# Shaping a nanobody against a cyclophilin-like domain

Target, a cyclophilin-like domain-containing protein from Sphingomonas oleivorans: MTMNIIVDGTPVKAVLEDNPTSRDFVALLPMTVQFEDFAGREKISHLAPRRLSTEGRTTDYAANVWDITYYVPWGNIAIFYKGYEPSRDLIKMGRIVSGQQALMRSGSFSARIERAD

Starting nanobody: QVQLVESGGGSVQAGGSLRLSCAASGSTFSIYTMAWFRQAPGKGREGVAVISERAYYKDAVKGRFTISQDNAKNTLYLQMNSLKPEDTAMYYCAAVLDDDDVSGGGEDDYYKYWGQGTQVTVSS

This is the structural model for those sequences.
Amino acid sequence: MTMNIIVDGTPVKAVLEDNPTSRDFVALLPMTVQFEDFAGREKISHLAPRRLSTEGRTTDYAANVWDITYYVPWGNIAIFYKGYEPSRDLIKMGRIVSGQQALMRSGSFSARIERAD
Amino acid sequence: QVQLVESGGGSVQAGGSLRLSCAASGSTFSIYTMAWFRQAPGKGREGVAVISERAYYKDAVKGRFTISQDNAKNTLYLQMNSLKPEDTAMYYCAAVLDDDDVSGGGEDDYYKYWGQGTQVTVSS
Repeated sequence: MTMNIIVDGTPVKAVLEDNPTSRDFVALLPMTVQFEDFAGREKISHLAPRRLSTEGRTTDYAANVWDITYYVPWGNIAIFYKGYEPSRDLIKMGRIVSGQQALMRSGSFSARIERAD
Repeated sequence: QVQLVESGGGSVQAGGSLRLSCAASGSTFSIYTMAWFRQAPGKGREGVAVISERAYYKDAVKGRFTISQDNAKNTLYLQMNSLKPEDTAMYYCAAVLDDDDVSGGGEDDYYKYWGQGTQVTVSS
């Protein structure tokens, strides 16, 4: 599965895992979301009131740079631009494969997310 | 099976502060993800703050509310400062074990254990 995150007309290309969480997310597309910086290491977007499936998640995943993840307790997607320690609360959804510099904006910004496959 | 009881609600004027407490019994807090939700009359129940490895807040309360927990006392807190009339709601303590499976759904569907709620009323 592939998708585009479009920031001011610039596509950021991503490849998604085939898991229950990612399938639930793809079912919401296309959508417009707001990203904001969190902790100087990730861009997050809260999906409320929607929650994604956590079926089959593991507790030993550590996010790599440019991983796309779901943080279960708050119900947000998080795109890491710095690494993170192993966490029981993160589910890998996929990763950015190109165009990631478009996400490195200060402040909050809007993006359109749509399927590309 | 954890049981949750909220306290500390009440009536205050805008600009005031309240500290909500949520006492847990029947299990220890350290194995649960804990959250505060609120519900205004005629509205859906919404997440206010969650604490697990980190604390997250809804935008409307950032900088004014602080979630914390004292594992020795098995108690979750919500410090609410600079209260506004729009903070008027029934406030609920909620918990979930991280090994529980959930299907997708609404914001509050992830949390399995709930208190009865404590009313917060903020008058202008």

The site combines aromatic and nonpolar target residues (Phe38, Tyr71, Val72, Pro73, Trp74, Tyr84) with charged ones (Glu36, Arg41, Arg51, Arg57, Arg88, Asp89). All structures and binding effects here are computed, and none is measured.

Numbering runs sequentially along each chain, without an antibody scheme. Every mutation is in the binder, and each design is compared with its parent, the best design so far. The first parent is the starting nanobody, which cannot be placed confidently on the target.

## CDR1 and the charged patch

Would arginine in place of Tyr32 likely compromise the binder's hold?

Result: Unlikely; the hold is predicted to tighten. The binder now has a defined pose, in which Arg32 forms a salt bridge with target Asp89, rests against target Arg88 and hydrogen-bonds to its backbone. These contacts apparently outweigh the nearby positive charges of target Arg57 and Arg88. This design becomes the parent.

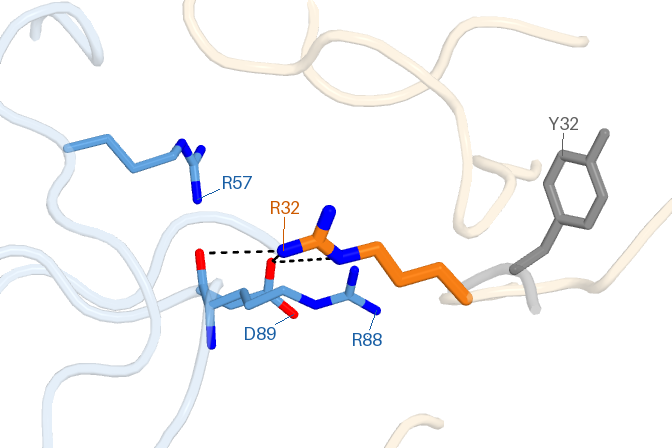
Arginine (orange) in place of Tyr32 (gray, overlaid on the new pose), with target Arg57, Arg88 and Asp89 (blue). Only one of the repeated predictions is pictured each time, with dashes for its possible hydrogen bonds; the discussion ignores those that don't recur across predictions.

## CDR2 and CDR3 around target Pro73 and Trp74

Is the binder worse than the parent with arginine in place of Lys58?

Result: No, it is predicted to bind about the same. Both long, positive side chains lie against target Trp74, so the exchange adds little and the parent stays.

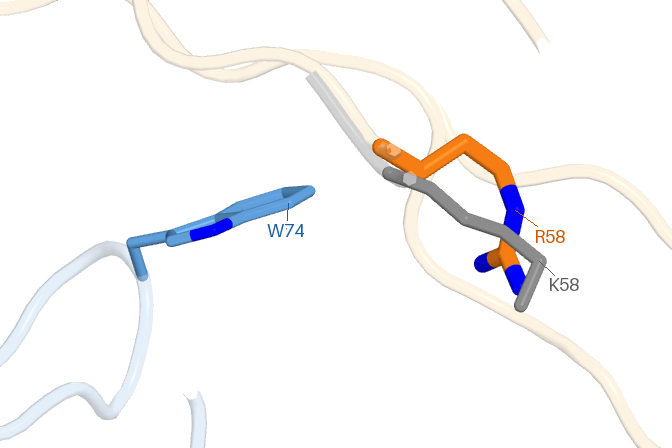
Arginine in place of Lys58, with target Trp74.

Is binding enhanced by aspartate in place of Tyr110?

Result: No, predicted binding is greatly diminished. The parent's CDR3 tyrosine covers target Val72 and Pro73, whereas the variant has no reliable pose. A short, charged side chain is probably a poor cover for this nonpolar surface.

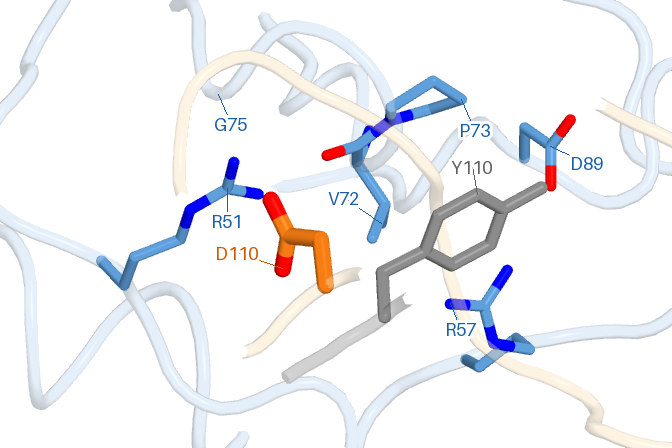
Aspartate in place of Tyr110, overlaid on the parent's pose near target Val72 and Pro73.

How does binding shift, if at all, with alanines in place of Gly105 and Gly106?

Result: It shifts downward in the prediction. The glycines contribute only a light touch on target Leu52, and the alanines merely graze the neighboring stretch from Pro49 to Arg51. Binder Arg54 also leaves target Phe38 for Tyr71. The loop may need glycine's flexibility, though neither mutation is tested alone.

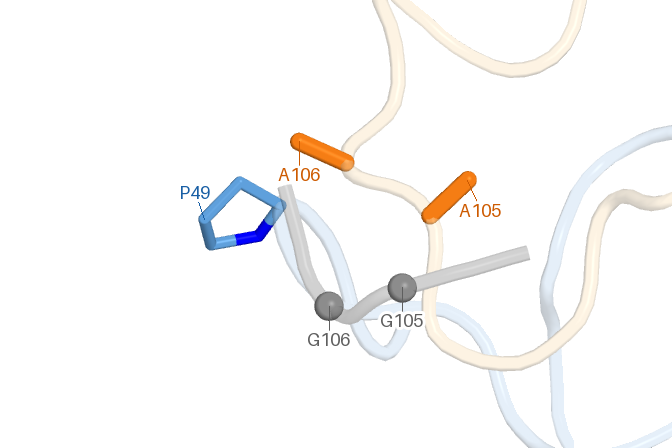
Alanines in place of Gly105 and Gly106, with the old binder overlaid, near target Pro49.

Would swapping the parent for a design with phenylalanine in place of Tyr56 improve our hit?

Result: No, the model makes it a lateral change. Either ring nestles against target Phe38, Ile44, Tyr71 and Trp74, which suggests that the hydroxyl is dispensable. Tyr56 stays.

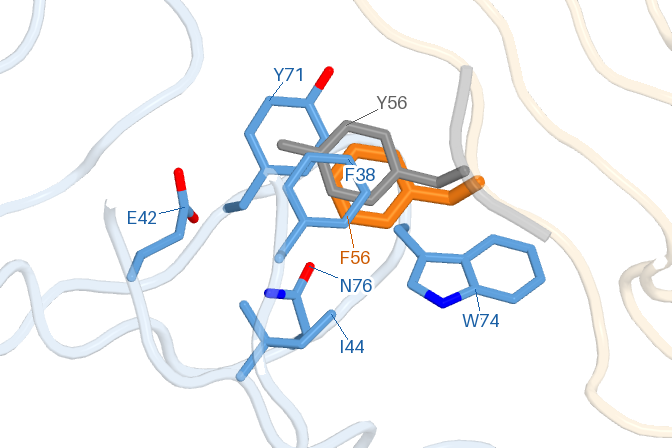
Phenylalanine in place of Tyr56, with target Phe38, Ile44, Tyr71 and Trp74.

Plainly, does arginine in place of Tyr110 help or harm binding?

Result: It is predicted to harm it severely. The ring that covers target Val72 and Pro73 is gone, and the pose becomes uncertain. With both charges faring badly here, ring packing is the likely requirement.

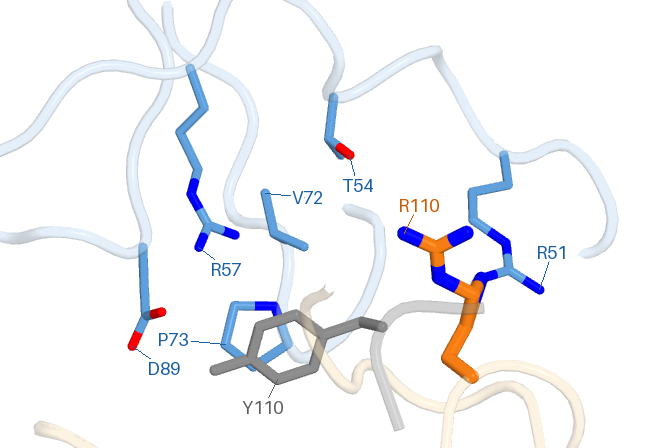
Arginine in place of Tyr110, with target Arg51, Val72 and Pro73.

Would asparagine in place of Arg54, threonine in place of Tyr56 and proline in place of Asp59 likely compromise the hold?

Result: Yes, the predicted hold is far weaker. In the parent, Arg54 and Tyr56 both press on target Phe38, while Asp59 sits near the like-charged target Glu36. The variant cannot be positioned reliably. Shorter side chains may give up packing and proline may distort CDR2, but the effects cannot be separated.

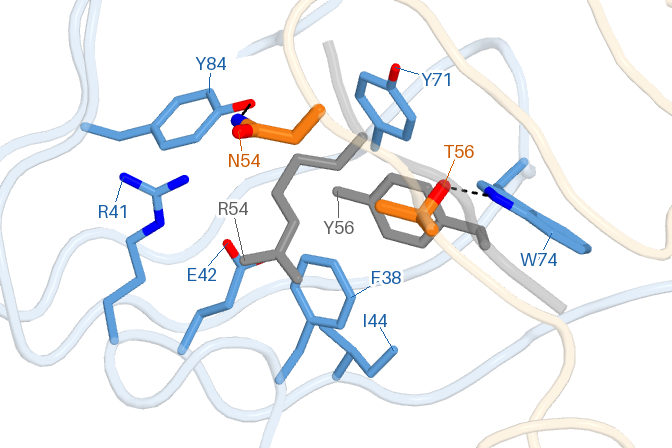
Asparagine in place of Arg54 and threonine in place of Tyr56, with target Phe38, Tyr71 and Trp74.

Is the binder worse with asparagine in place of Ser103 and leucine in place of Gly106?

Result: Yes, it is predicted to bind worse. Residue 103 trades faint contact with target Thr54 and Glu55 for a hydrogen bond to Tyr70 and contact with Gly75, while Leu106 finds no lasting partner. The pose shifts, costing packing on target Arg88, Tyr71 and Val72 by binder Arg32, Tyr56 and Tyr110. A new hydrogen bond can come at the expense of established contacts.

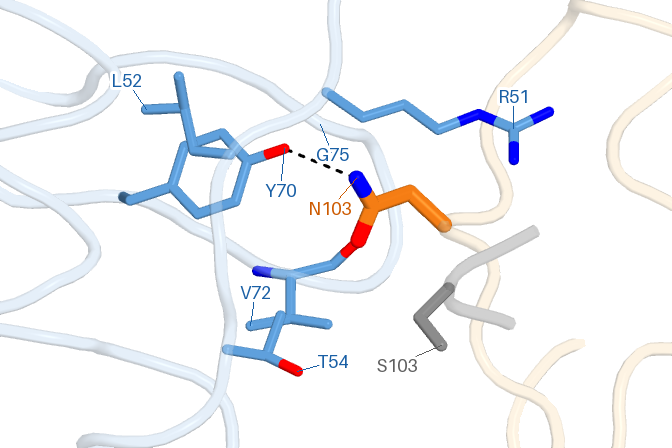
Asparagine in place of Ser103, with the old binder overlaid, near target Tyr70 and Gly75.

Is binding enhanced by proline in place of Ala55 and asparagine in place of Ser103?

Result: No, predicted binding is essentially unaltered, and the parent stays. Residue 55 only brushes target Phe38 in either form, and residue 103 remains loosely beside target Thr54. Tolerance of Asn103 here casts suspicion on Leu106 in the previous design.

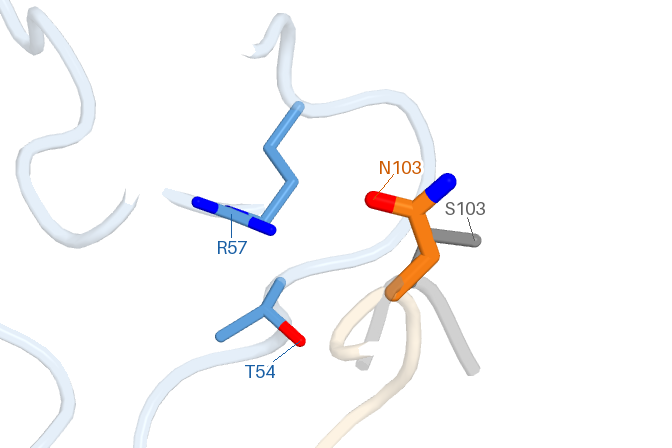
Asparagine in place of Ser103, with target Thr54 and Arg57.

How does binding shift with lysine in place of Tyr56 and asparagine in place of Ser103?

Result: It shows no predicted shift, so neither mutation is kept. Lys56 loses target Ile44 but still lies along Phe38, Tyr71 and Trp74, and adds a hydrogen bond to Asn76. Asn103 stays peripheral. Lysine's long hydrocarbon stem can apparently stand in for a ring, though new contacts elsewhere may compensate.

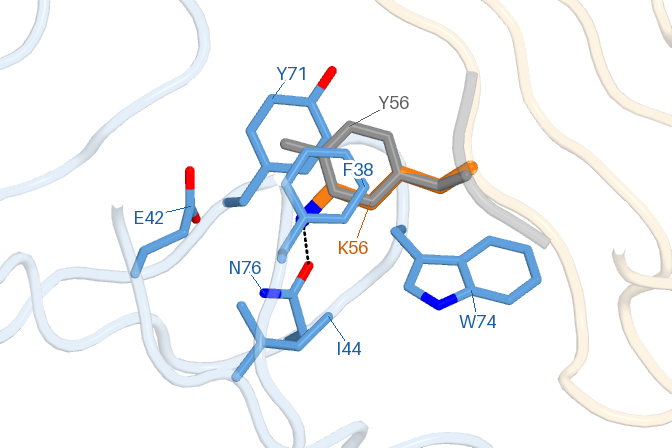
Lysine in place of Tyr56, with target Phe38, Tyr71, Trp74 and Asn76.

## The patches around target Arg88 and Phe38

Would aspartate in place of Arg32, with isoleucine in place of Tyr57, improve our hit?

Result: No, it is a predicted setback. Asp32 pairs with target Arg57, but puts a negative charge beside Asp89 and loses the contacts with Arg88. Binder Asp98 also loses its salt bridge to that arginine. Residue 57 skims target Trp74 before and after, so the charge reversal is the likelier cause, though unproven by this pair.

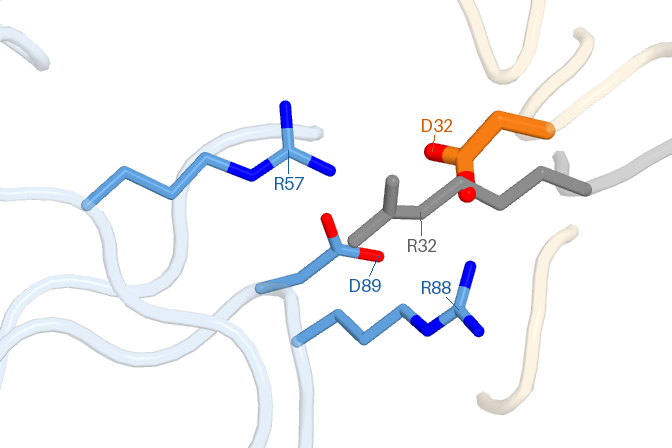
Aspartate in place of Arg32, with target Arg57, Arg88 and Asp89.

Do tyrosine in place of Arg54 and aspartate in place of Glu107 help or harm?

Result: Together they are predicted to help. Where Arg54 meets only target Phe38, Tyr54 also lies against Tyr84 and Arg41, hydrogen-bonding to the latter. Asp107 forms a salt bridge with target Arg51, where glutamate has no stable contact. Nearby, binder Asp101 engages target Thr54 and Arg57. Both mutations suit the target's arginines, but neither can be credited alone. This design becomes the parent.

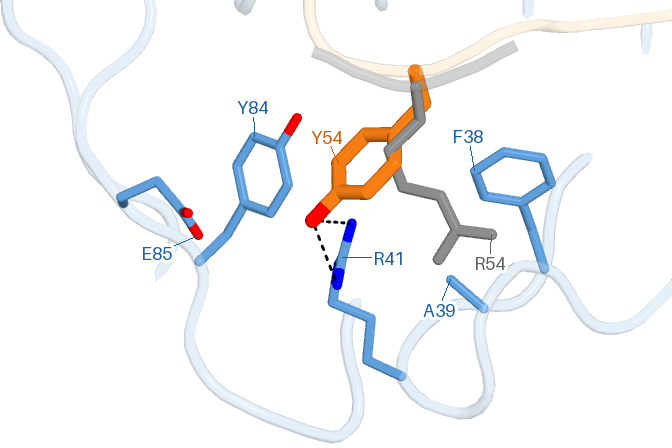
Tyrosine in place of Arg54, with target Phe38, Arg41 and Tyr84.

Would phenylalanines in place of Tyr54 and Tyr57, with histidine in place of Tyr110, likely compromise the hold?

Result: Yes, the hold is expected to weaken sharply. No dependable pose remains. Phe54 lacks the hydroxyl available to target Arg41, and His110 offers a smaller, more polar ring to target Arg51 and Val72, while Tyr57 has little contact to lose. Earlier results make position 110 a suspect without isolating it.

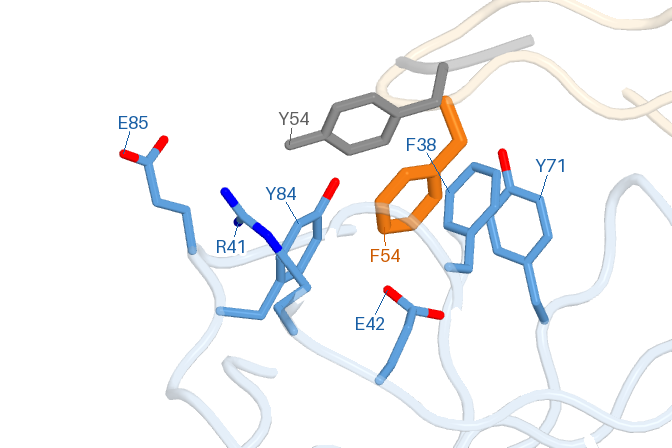
Phenylalanine in place of Tyr54, with target Phe38, Arg41 and Tyr84.

Is the binder worse than the parent with only aspartate in place of Arg32?

Result: Yes, it is predicted to bind worse. Asp32 forms a salt bridge with target Arg88, but no longer packs against it and now faces Asp89 with a like charge. Either charge finds a partner here, so arginine's advantage may lie in its reach and packing.

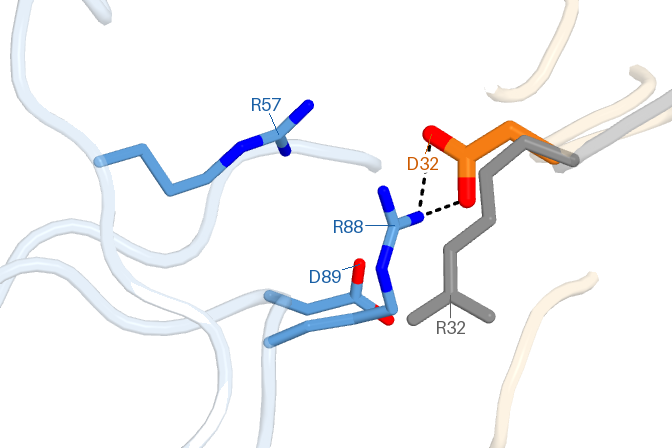
Aspartate in place of Arg32, with target Arg57, Arg88 and Asp89.

Is binding enhanced by restoring tyrosine in place of Arg32?

Result: No, computed binding is greatly diminished. Tyrosine cannot form the salt bridge to target Asp89, and the pose is unresolved, as at the start. Since aspartate at least preserves a pose, this position seems to need a charged partner for the patch.

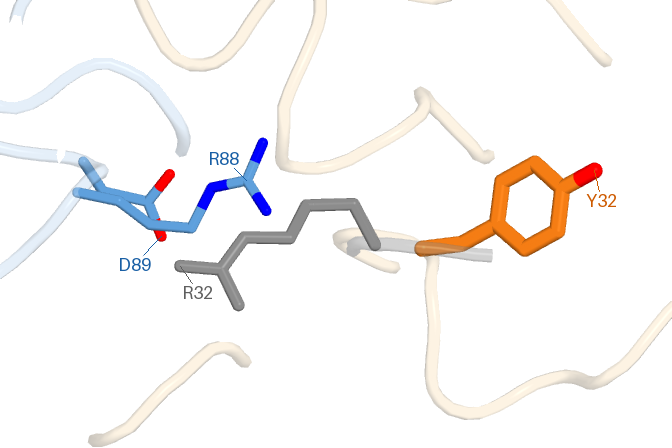
Tyrosine in place of Arg32, overlaid on the parent's pose near target Arg88 and Asp89.

## Facing target Tyr71, Pro73 and Trp74

How does binding shift with tryptophan in place of Val50?

Result: It shifts steeply downward in the prediction. Valine fits against target Pro73 and Trp74, whereas the tryptophan design finds no convincing placement. There is probably no room for the larger side chain.

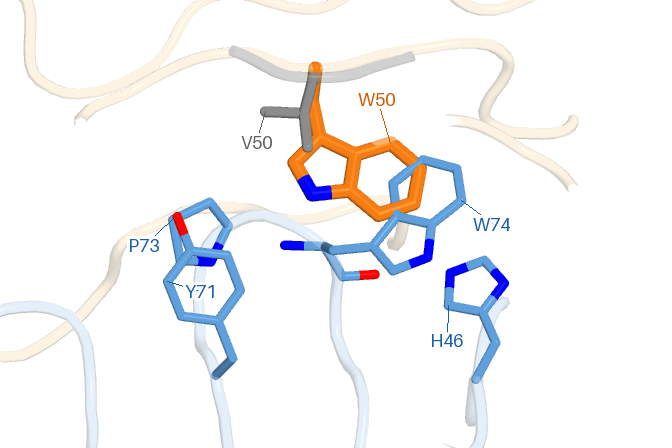
Tryptophan in place of Val50, overlaid on the parent's pose near target Pro73 and Trp74.

Would phenylalanine in place of Thr33, with tryptophans in place of Val50 and Ala55, improve our hit?

Result: No, it is a major predicted setback. The parent's Thr33 and Val50 both sit against target Pro73, and Ala55 just reaches target Phe38. The bulkier design again lacks a trustworthy pose. Trp50 alone does as much, so little can be learned about the other two mutations.

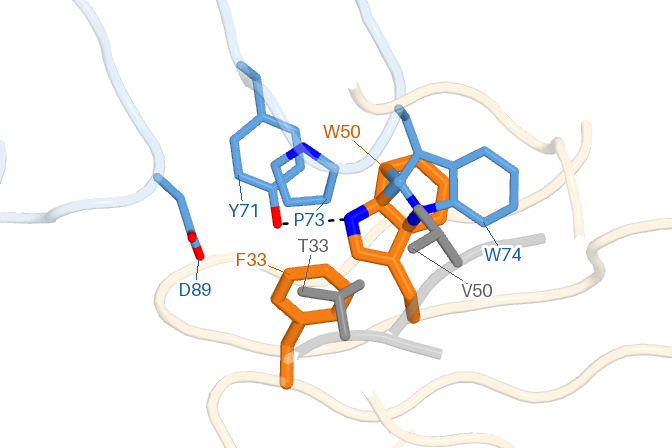
Phenylalanine in place of Thr33 and tryptophan in place of Val50, with target Pro73 and Trp74.

Do glycine in place of Ser52, tyrosine in place of Asp59 and glycine in place of Asp98 help or harm?

Result: They are predicted to help, and all three are kept. Gly52 gives up serine's hydrogen bonds to target Tyr71 and Asp89, and Gly98 loses a faint contact with target Arg88. Tyr59 removes a negative charge near target Glu36, and binder Asp101 gains packing on target Glu55. Reduced repulsion or freer loops may contribute, but the contacts do not clearly explain the gain or assign it to one mutation.

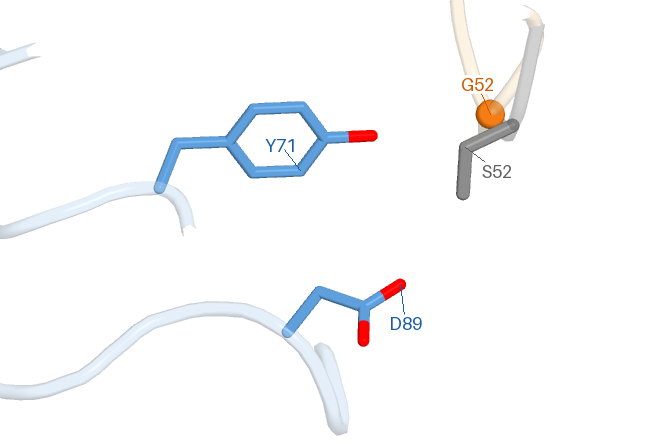
Glycine in place of Ser52, with target Tyr71 and Asp89.

## The assembled interface

The best design carries Arg32, Gly52, Tyr54, Tyr59, Gly98 and Asp107. It is predicted to bind far better than the start, with moderate confidence in the modelled interface.

Final nanobody: QVQLVESGGGSVQAGGSLRLSCAASGSTFSIRTMAWFRQAPGKGREGVAVIGEYAYYKYAVKGRFTISQDNAKNTLYLQMNSLKPEDTAMYYCAAVLGDDDVSGGGDDDYYKYWGQGTQVTVSS

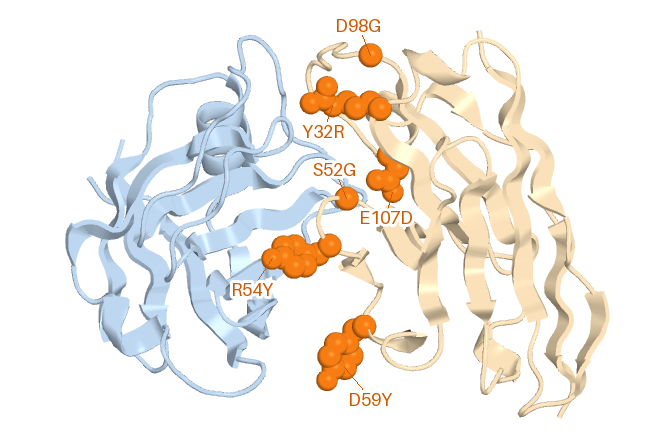
The final complex, with the target in pale blue, the binder in pale orange and side chains that differ from the start as orange spheres.

## What this target wants

The predictions favor arginine at binder position 32, paired with target Asp89 and lying along Arg88. They favor tyrosine at 110 over target Arg51, Val72 and Pro73, and compact valine at 50 against target Pro73 and Trp74. Position 56 accepts a ring or a long stem among the target's aromatics.

Tyr54, against target Phe38, Arg41 and Tyr84, is favored together with Asp107, which pairs with target Arg51. Gly52, Tyr59 and Gly98 are likewise supported only as a group. The final model also has salt bridges from binder Asp101 and Lys62 to target Arg57 and Glu36, respectively, though neither position is varied.

The predictions argue against aspartate or tyrosine at 32, either charge at 110, tryptophan at 50, and replacing both glycines at 105 and 106.